# Designing a minibinder against a SpoVG family protein

The surface this binder covers runs across several β-strands of the target, the neighbouring loops and part of a helix. It mixes arginines with nonpolar side chains and exposed backbone. The target is a SpoVG family protein from an unclassified Candidatus Omnitrophota bacterium, and the binder is a helical protein of 91 residues.

Target sequence: MRPDQSTTPLSISEVDIIPVKPRNGLIAFASCVVNGQLYLGNIAIHTRLDGSGYRLVFPVKVLPNGKEIQCVPPVTRQAGDRLLEAIVEKFEALIASAKRDEDVASTARQPGGSHGNGSASTP

Starting binder: SFRRALDEAHDRADEILDKLSGKEEDAAWYTFNIILAKFLEGFDFKDLLKELIRMGREKGVSEEVIKELVEIFEYLGEEREAEEAAEAANQ

Backbone model:
Amino acid sequence: MRPDQSTTPLSISEVDIIPVKPRNGLIAFASCVVNGQLYLGNIAIHTRLDGSGYRLVFPVKVLPNGKEIQCVPPVTRQAGDRLLEAIVEKFEALIASAKRDEDVASTARQPGGSHGNGSASTP
Amino acid sequence: SFRRALDEAHDRADEILDKLSGKEEDAAWYTFNIILAKFLEGFDFKDLLKELIRMGREKGVSEEVIKELVEIFEYLGEEREAEEAAEAANQ
Repeated sequence: MRPDQSTTPLSISEVDIIPVKPRNGLIAFASCVVNGQLYLGNIAIHTRLDGSGYRLVFPVKVLPNGKEIQCVPPVTRQAGDRLLEAIVEKFEALIASAKRDEDVASTARQPGGSHGNGSASTP
Repeated sequence: SFRRALDEAHDRADEILDKLSGKEEDAAWYTFNIILAKFLEGFDFKDLLKELIRMGREKGVSEEVIKELVEIFEYLGEEREAEEAAEAANQ
């Protein structure tokens, strides 16, 4: 019996991904909109050490007066897992698209370095 | 290394959470993620442990689970300090 799961209203949209230099598993930041009404930004994306998946780290901010703003994290594991699913889905789609664009650009540009005239301005 | 310790901390937290359910599972999950985010931002370690305990109790996490979470962060803190000490000694 799982009566508590039938009405969980979590809709994730407008996922945006900004890659960064990898550091201790950190590879990107994400943002999204929850239920069309709440923006969550600065969500860190980490890889697991063995490459088996991803993990989110939610943002923390310090106010100018020294007090800490709580992050705007999900408050349930299920919501956190749903965010992870949506963000990973977008992240992997962007990786696939970027690889395709790189392949197209490589095959479309075959001038062989004929634009080497930049050294003509040498004094 | 700290990267390995961080990955292991994640696995240990998942093992704890997998044994919980309902409101306690959500409370422990929330507490772990908030403290981890602050730890990675470089907040004061002793203050973080105090906050973990206080937040866990306020949200209804059992003392047993709170203790397990504290152990995870003590391990992370020790591994980060050990790595920093090794860097200093090797100058």

All structures and binding changes here are computed predictions, not observations. Each trial mutates the best binder so far, the incumbent, and is compared with it.

## The target's Arg55 strand and Pro74 loop

Trial 1. Is His10→Trp predicted to improve binding, or is it a liability?

Result: It improves predicted binding and becomes the incumbent. In the binder's first helix, His10 lies against target Arg55 and hydrogen-bonds to it. Tryptophan gives up that bond but rests on both Arg55 and target His46, suggesting that a broad ring suits this spot. Binder Arg3 also gains hydrogen bonds to the backbone of target Thr47 and Arg48.

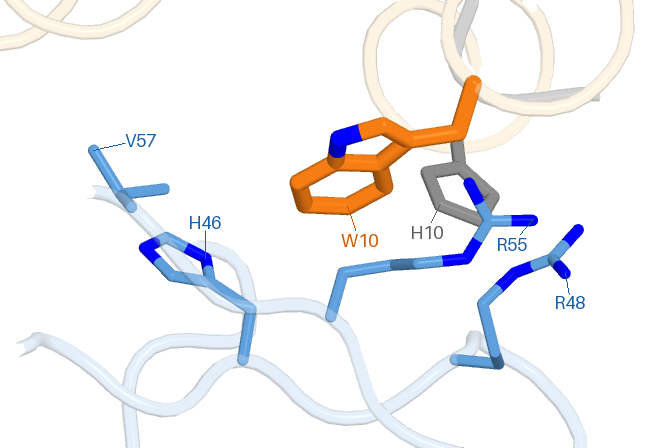
His10→Trp beside target His46, Arg48, Arg55 and Val57, with the old side chain gray, the new one orange and target residues blue, as in all close-ups. The close-ups each come from a single predicted structure, whose polar contacts are dashed; the text goes by what most predictions agree on, which may be fewer bonds.

Trial 2. What is the expected effect of Trp29→Tyr?

Result: It is expected to enhance binding and is carried forward. From the second helix, tyrosine still covers target Pro74, Thr76, Arg77 and Gly80, but no longer reaches Phe58. Binder Asp11 gains a salt bridge to target Arg55, while binder Arg3 loses its bond to the Arg48 backbone. The smaller ring may let the helices settle more comfortably.

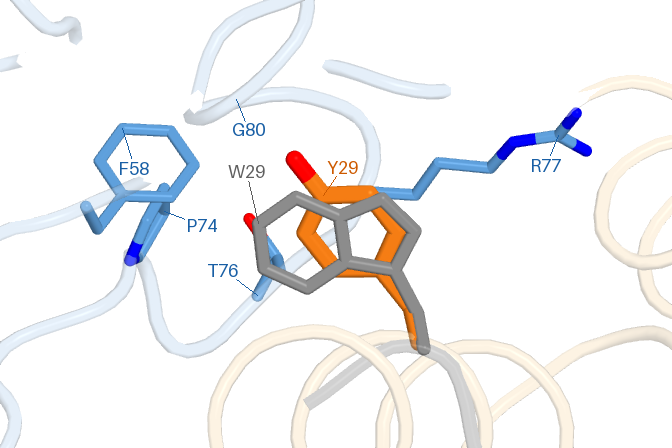
Trp29→Tyr with target Phe58, Pro74, Thr76, Arg77 and Gly80.

## The target's Arg48 loop and Val60 strand

Trial 3. Does Asp7→Arg strengthen, weaken or preserve predicted binding?

Result: It weakens it greatly, by this estimate, and is discarded. Asp7, in the first helix, forms a salt bridge with target Arg48, touches Leu49 and hydrogen-bonds to its backbone. The variant cannot be placed reliably on the target. Arginine probably fails because it brings positive charge next to Arg48 and cannot accept the backbone hydrogen bond.

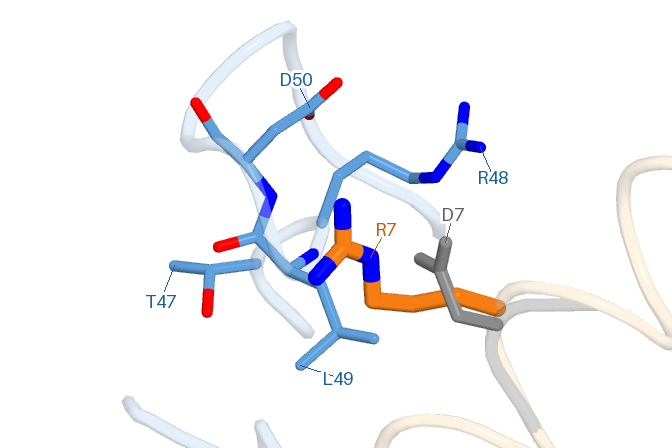
Asp7→Arg, overlaid on the incumbent's pose, with target Thr47, Arg48, Leu49 and Asp50.

Trial 4. What is the verdict on Phe2→His, Asp11→Asn and Lys38→Gln together?

Result: Strongly detrimental in the model, so the incumbent stays. Binder positions 2 and 38 only graze the target before and after. Asn11 trades salt bridges with target Arg48 and Arg55 for a hydrogen bond to Arg48, and binder Asn33 loses contact with target Phe58. The missing negative charge is a plausible cause, though it is not tested alone.

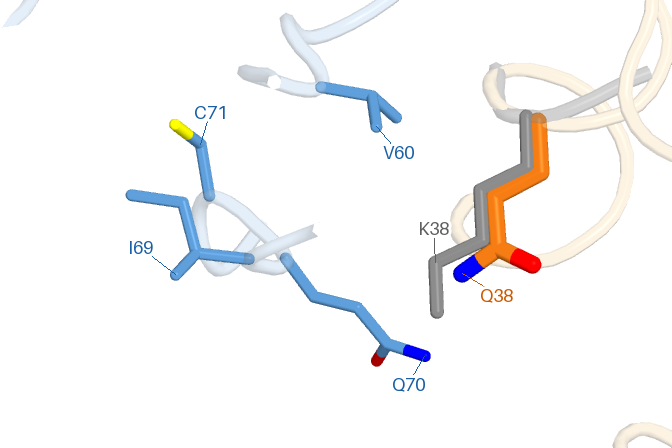
Lys38→Gln with target Val60, Ile69, Gln70 and Cys71.

Trial 5. Is Lys38→Met alone a predicted improvement or a liability?

Result: It is a predicted liability and is dropped. Lys38, in the second helix, just brushes target Val60 and Ile69. Methionine settles against Ile69, while binder Ala37 gains contact with Val60 and binder Glu51 with Ile69. This added packing does not explain the decline.

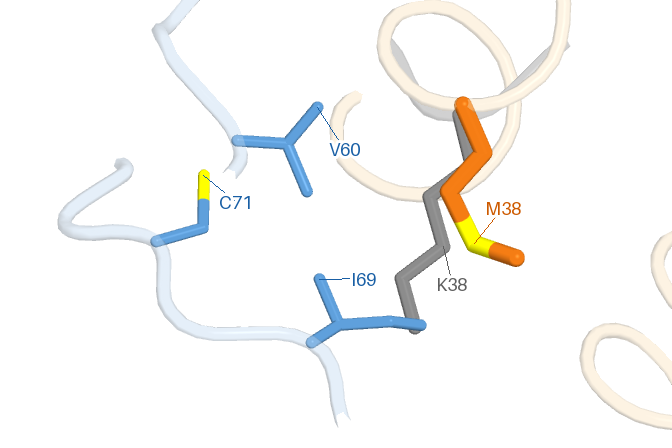
Lys38→Met with target Val60, Ile69 and Cys71.

Trial 6. What effect is expected from Arg3→Ile, Leu17→Phe, Leu40→Arg and Phe43→Tyr?

Result: They are expected to diminish binding sharply and are rejected. No dependable binding arrangement emerges. In the incumbent, Arg3 lies along target Asn24, Gly25 and Leu49 and hydrogen-bonds to Thr47. Leu17 meets target Arg77, Leu40 meets Val57, and Phe43 meets Val62 and Ile69. Losing the bonds from position 3 or putting a charge against Val57 could each be costly.

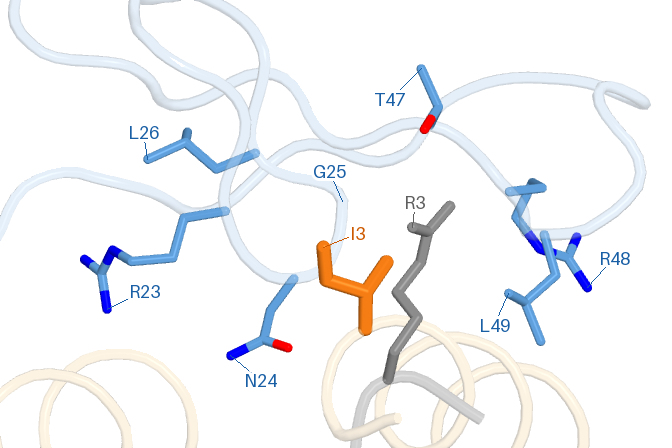
Arg3→Ile, overlaid on the incumbent's pose, with target Asn24, Gly25, Thr47, Arg48 and Leu49.

Trial 7. Do Arg3→Phe, Asp26→Arg and Ala37→Asn strengthen, weaken or preserve modelled binding?

Result: They weaken it greatly, by this estimate, and are set aside. The variant's placement is again uncertain. Asp26, in the second helix, normally touches target Thr76 and hydrogen-bonds to the Arg77 backbone, so an arginine there may be repelled. Phe3 lacks a polar group, and Asn37 may crowd a spot near target Val57 and Phe58. These effects cannot be separated.

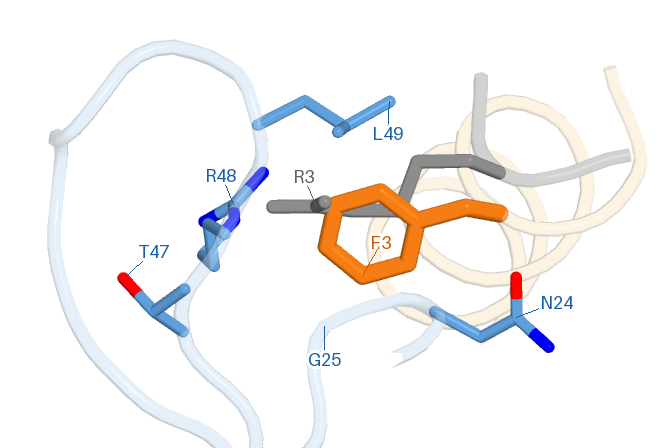
Arg3→Phe with target Asn24, Gly25, Thr47, Arg48 and Leu49.

## Around the target's Val75 and Arg77

Trial 8. What is the verdict on Leu17→Phe by itself?

Result: Neutral for predicted binding, so the incumbent keeps leucine. Either side chain leans from the first helix onto target Arg77, and the ring finds no new partner. This mutation alone is therefore unlikely to account for trial 6.

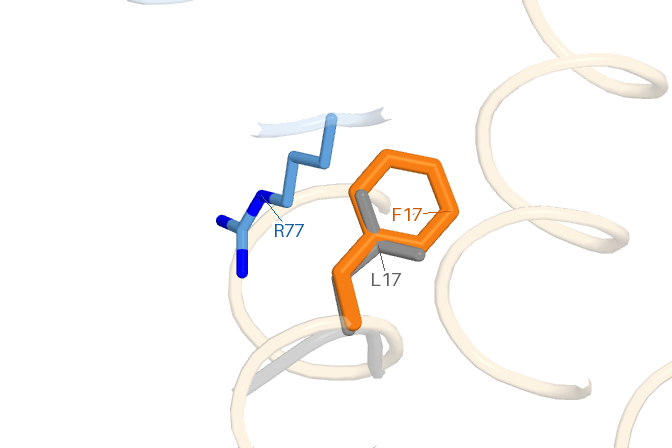
Leu17→Phe with target Arg77.

Trial 9. Are Tyr29→Ser, Glu41→Leu and Phe43→Tyr predicted to improve binding, or are they a liability?

Result: They are a severe predicted liability and are not kept. Ser29 retains target Arg77 but loses Pro74, Thr76 and Gly80. Leu41 loosens the contact with target Val60, and Tyr43, in a binder loop, leaves Val62 and Ile69 and merely skims Val60. Binder Asp7 also loses its salt bridge to target Arg48. The loss probably reflects thinner packing in several places.

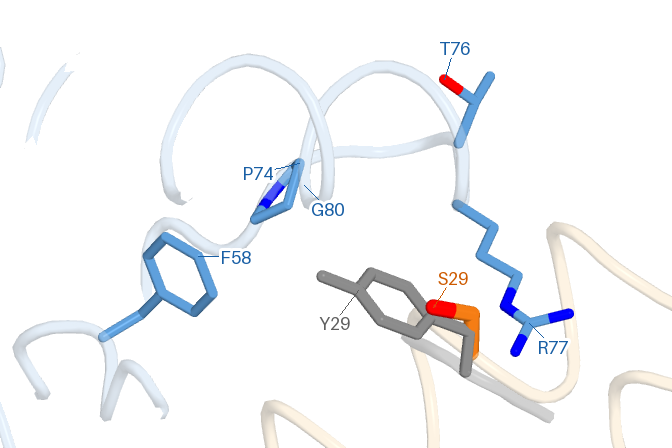
Tyr29→Ser with target Phe58, Pro74, Thr76, Arg77 and Gly80.

Trial 10. What is the expected effect of Tyr30→Glu?

Result: It is expected to enhance binding and gives the new incumbent. Tyr30, in the second helix, covers target Pro73 and Val75, whereas glutamate touches only Val75. Binder Arg3 regains its bond to the target Arg48 backbone. Extra negative charge may suit this arginine-bearing surface, but Glu30 forms no salt bridge, so the reason is uncertain.

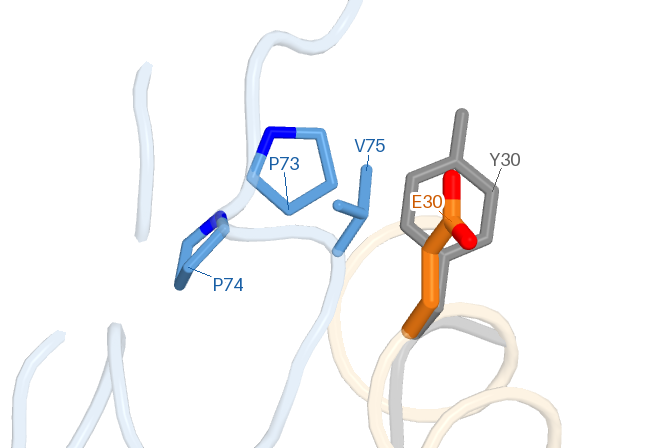
Tyr30→Glu with target Pro73, Pro74 and Val75.

Trial 11. Does Ser62→Pro strengthen, weaken or preserve predicted binding?

Result: It preserves it, by this estimate, and the incumbent is unchanged. Neither residue makes lasting contact with the target from this binder loop, which apparently tolerates a stiffer backbone.

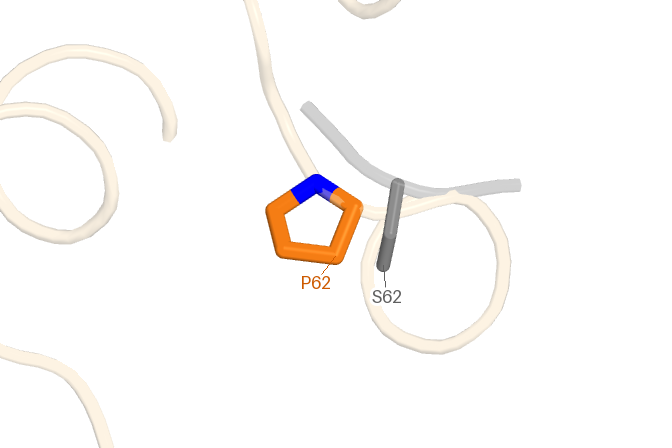
Ser62→Pro, with no target residue near enough to be drawn.

## Across the interface, from the target's Asn24 to Ile69

Trial 12. What is the verdict on Arg3→Tyr, Ile34→Thr, Glu41→Ala and Glu83→Leu?

Result: Beneficial in the model, and all four are carried forward. Tyr3 keeps arginine's contacts with target Asn24, Gly25 and Leu49 and its bonds to the Thr47 and Arg48 backbone, and now also lies against Arg48. Thr34 holds target Cys71 but releases Pro73, Ala41 only grazes Val60 and Ile69, and position 83 has no stable contact either way. A ring with a polar tip plausibly suits position 3, but the credit belongs to the group.

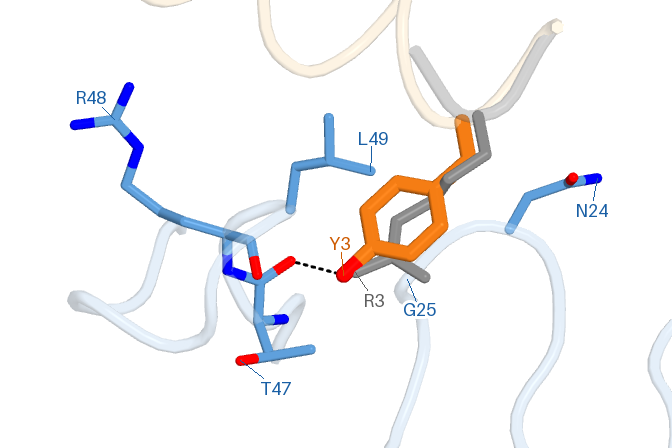
Arg3→Tyr with target Asn24, Gly25, Thr47, Arg48 and Leu49.

Trial 13. Is Asn33→Ile a predicted improvement or a liability?

Result: It is a major predicted liability and is discarded. Asn33, in the second helix, sits against target Phe58, and with isoleucine the model finds no convincing complex. Although a nonpolar residue might seem a good partner for phenylalanine, isoleucine branches close to the backbone and may not fit.

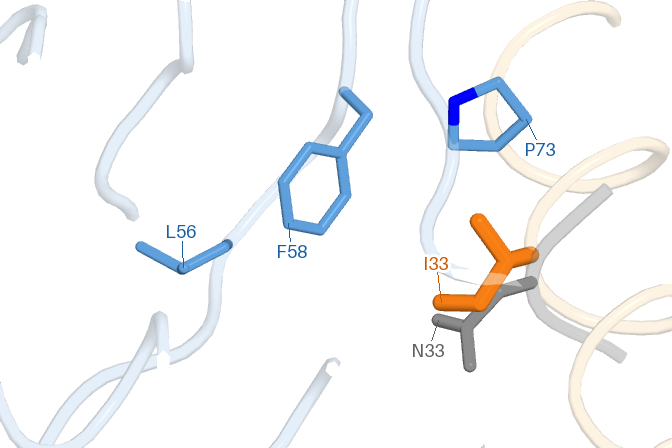
Asn33→Ile with target Leu56, Phe58 and Pro73.

Trial 14. What effect is expected from Asp11→Ala, Lys23→Glu, Asp26→Glu and Glu30→Gln?

Result: They are expected to diminish binding greatly, so the incumbent stands. Position 23 stays clear of the target, Glu26 keeps aspartate's contacts, and Gln30 adds a hydrogen bond to the target Val75 backbone. Ala11, however, forfeits the salt bridges to target Arg48 and Arg55. Binder Trp10, Glu25 and Tyr29 also lose packing on target Val57, Arg77 and Gly80, respectively. As in trial 4, removing Asp11's charge is a suspect but is not isolated.

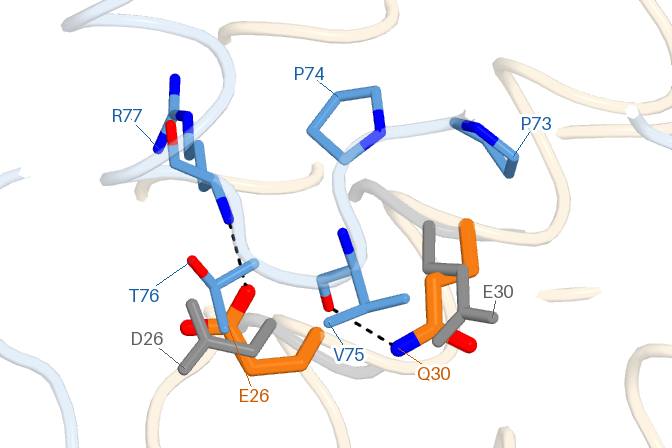
Asp26→Glu and Glu30→Gln with target Pro73, Pro74, Val75, Thr76 and Arg77.

Trial 15. Do Glu25→Asp, Phe43→Met and Leu83→Glu strengthen, weaken or preserve modelled binding?

Result: They strengthen it, by this estimate, and join the incumbent. The shorter Asp25 keeps the salt bridge to target Arg77 without lying against it. Met43 takes over phenylalanine's contact with target Ile69, which binder Ala41 now also touches. The restored Glu83, in the fourth helix, hydrogen-bonds to target Asn24. These gains may offset binder Trp10 losing target Val57 and binder Asp11 losing target Arg55, though no single mutation can be credited.

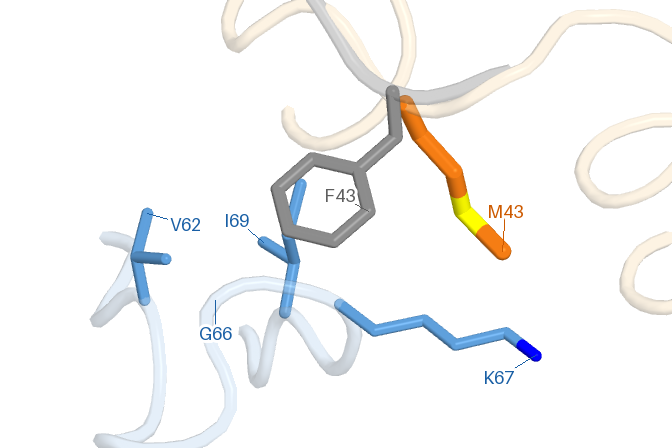
Phe43→Met with target Val62, Gly66, Lys67 and Ile69.

Trial 16. What is the verdict on Tyr3→Asp, Glu30→Asp and Leu36→Glu?

Result: Strongly detrimental in the model, and rejected. Asp3 touches only target Asn24, giving up the packing and backbone bonds along Thr47 to Leu49. Asp30 still meets target Val75, and position 36 remains at the fringe of Val57. Binder Tyr29, Asn33 and Thr34 lose target Pro74, Phe58 and Cys71, although Thr34 gains a bond to Gln70. Added negative charge seems a poor substitute for fit.

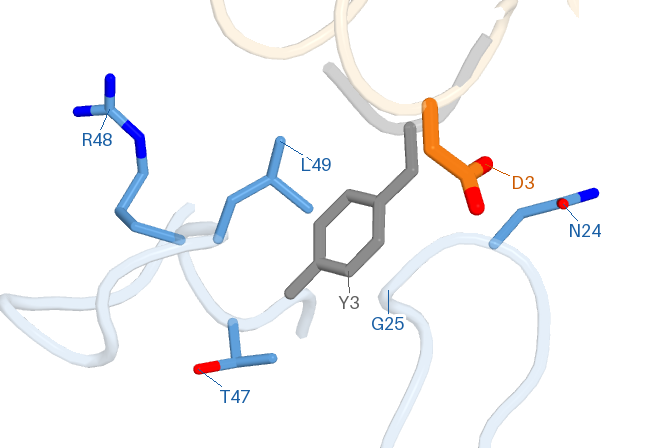
Tyr3→Asp with target Asn24, Gly25, Thr47, Arg48 and Leu49.

Trial 17. Are Glu30→Pro, Asn33→Ala and Asp47→Leu predicted to improve binding, or are they a liability?

Result: They are a predicted liability, and the incumbent remains. Pro30 and Ala33 keep the contacts with target Val75 and Phe58, and binder position 47 stays off the interface. Binder Tyr3 stops packing on target Arg48, and binder Asp7 loses both packing and its salt bridge there. Binder Asp7 and Asp11 gain bridges to target Arg55, and Trp10 regains Val57. Proline may strain the second helix, but its share is unknown.

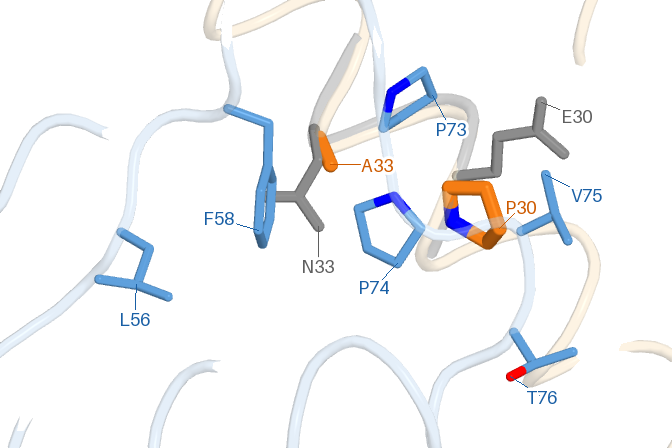
Glu30→Pro and Asn33→Ala with target Leu56, Phe58, Pro73, Pro74, Val75 and Thr76.

## What this target wants from a binder

The best design comes from trial 15 and is predicted to bind far better than the start, with a confidently modelled interface. It carries Tyr3, Trp10, Asp25, Tyr29, Glu30, Thr34, Ala41 and Met43.

Final binder: SFYRALDEAWDRADEILDKLSGKEDDAAYETFNTILAKFLAGMDFKDLLKELIRMGREKGVSEEVIKELVEIFEYLGEEREAEEAAEAANQ

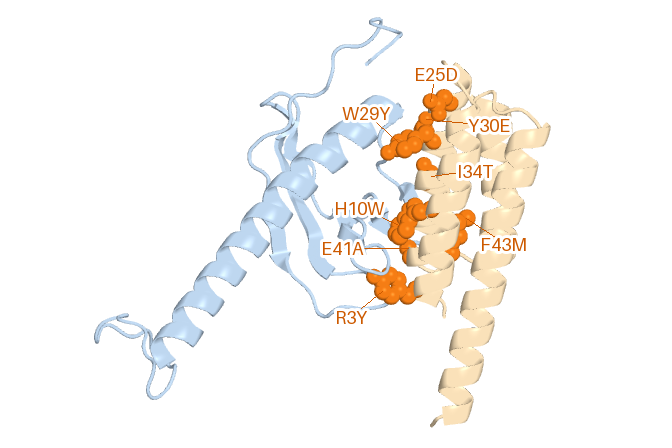
The final complex, with the target pale blue, the binder pale orange and side chains that differ from the start shown as orange spheres.

The predictions favor acidic side chains facing the target's arginines: binder Asp7 and Asp11 at Arg48, Asp14 at Arg55, and Asp18 and Asp25 at Arg77, whose backbone also bonds to binder Asp26. Among these, only Asp7 is tested alone.

They also favor aromatic rings at particular sites: binder Trp10 over target His46 and Arg55, Tyr29 across target Pro74 to Gly80, and, on evidence from combined mutations, Tyr3 along the target's Thr47 to Leu49 stretch. On the second helix, they prefer glutamate to tyrosine at position 30 and a compact asparagine at 33. Nonpolar binder Leu40, Ala41 and Met43 cover target Val57 and Ile69, while position 17 accepts leucine or phenylalanine.

The clearest things to avoid are arginine at binder position 7, isoleucine at 33 and methionine at 38. The predictions also argue, less directly, against removing the charge at 11 or shrinking the rings at 3 and 29 to small polar side chains.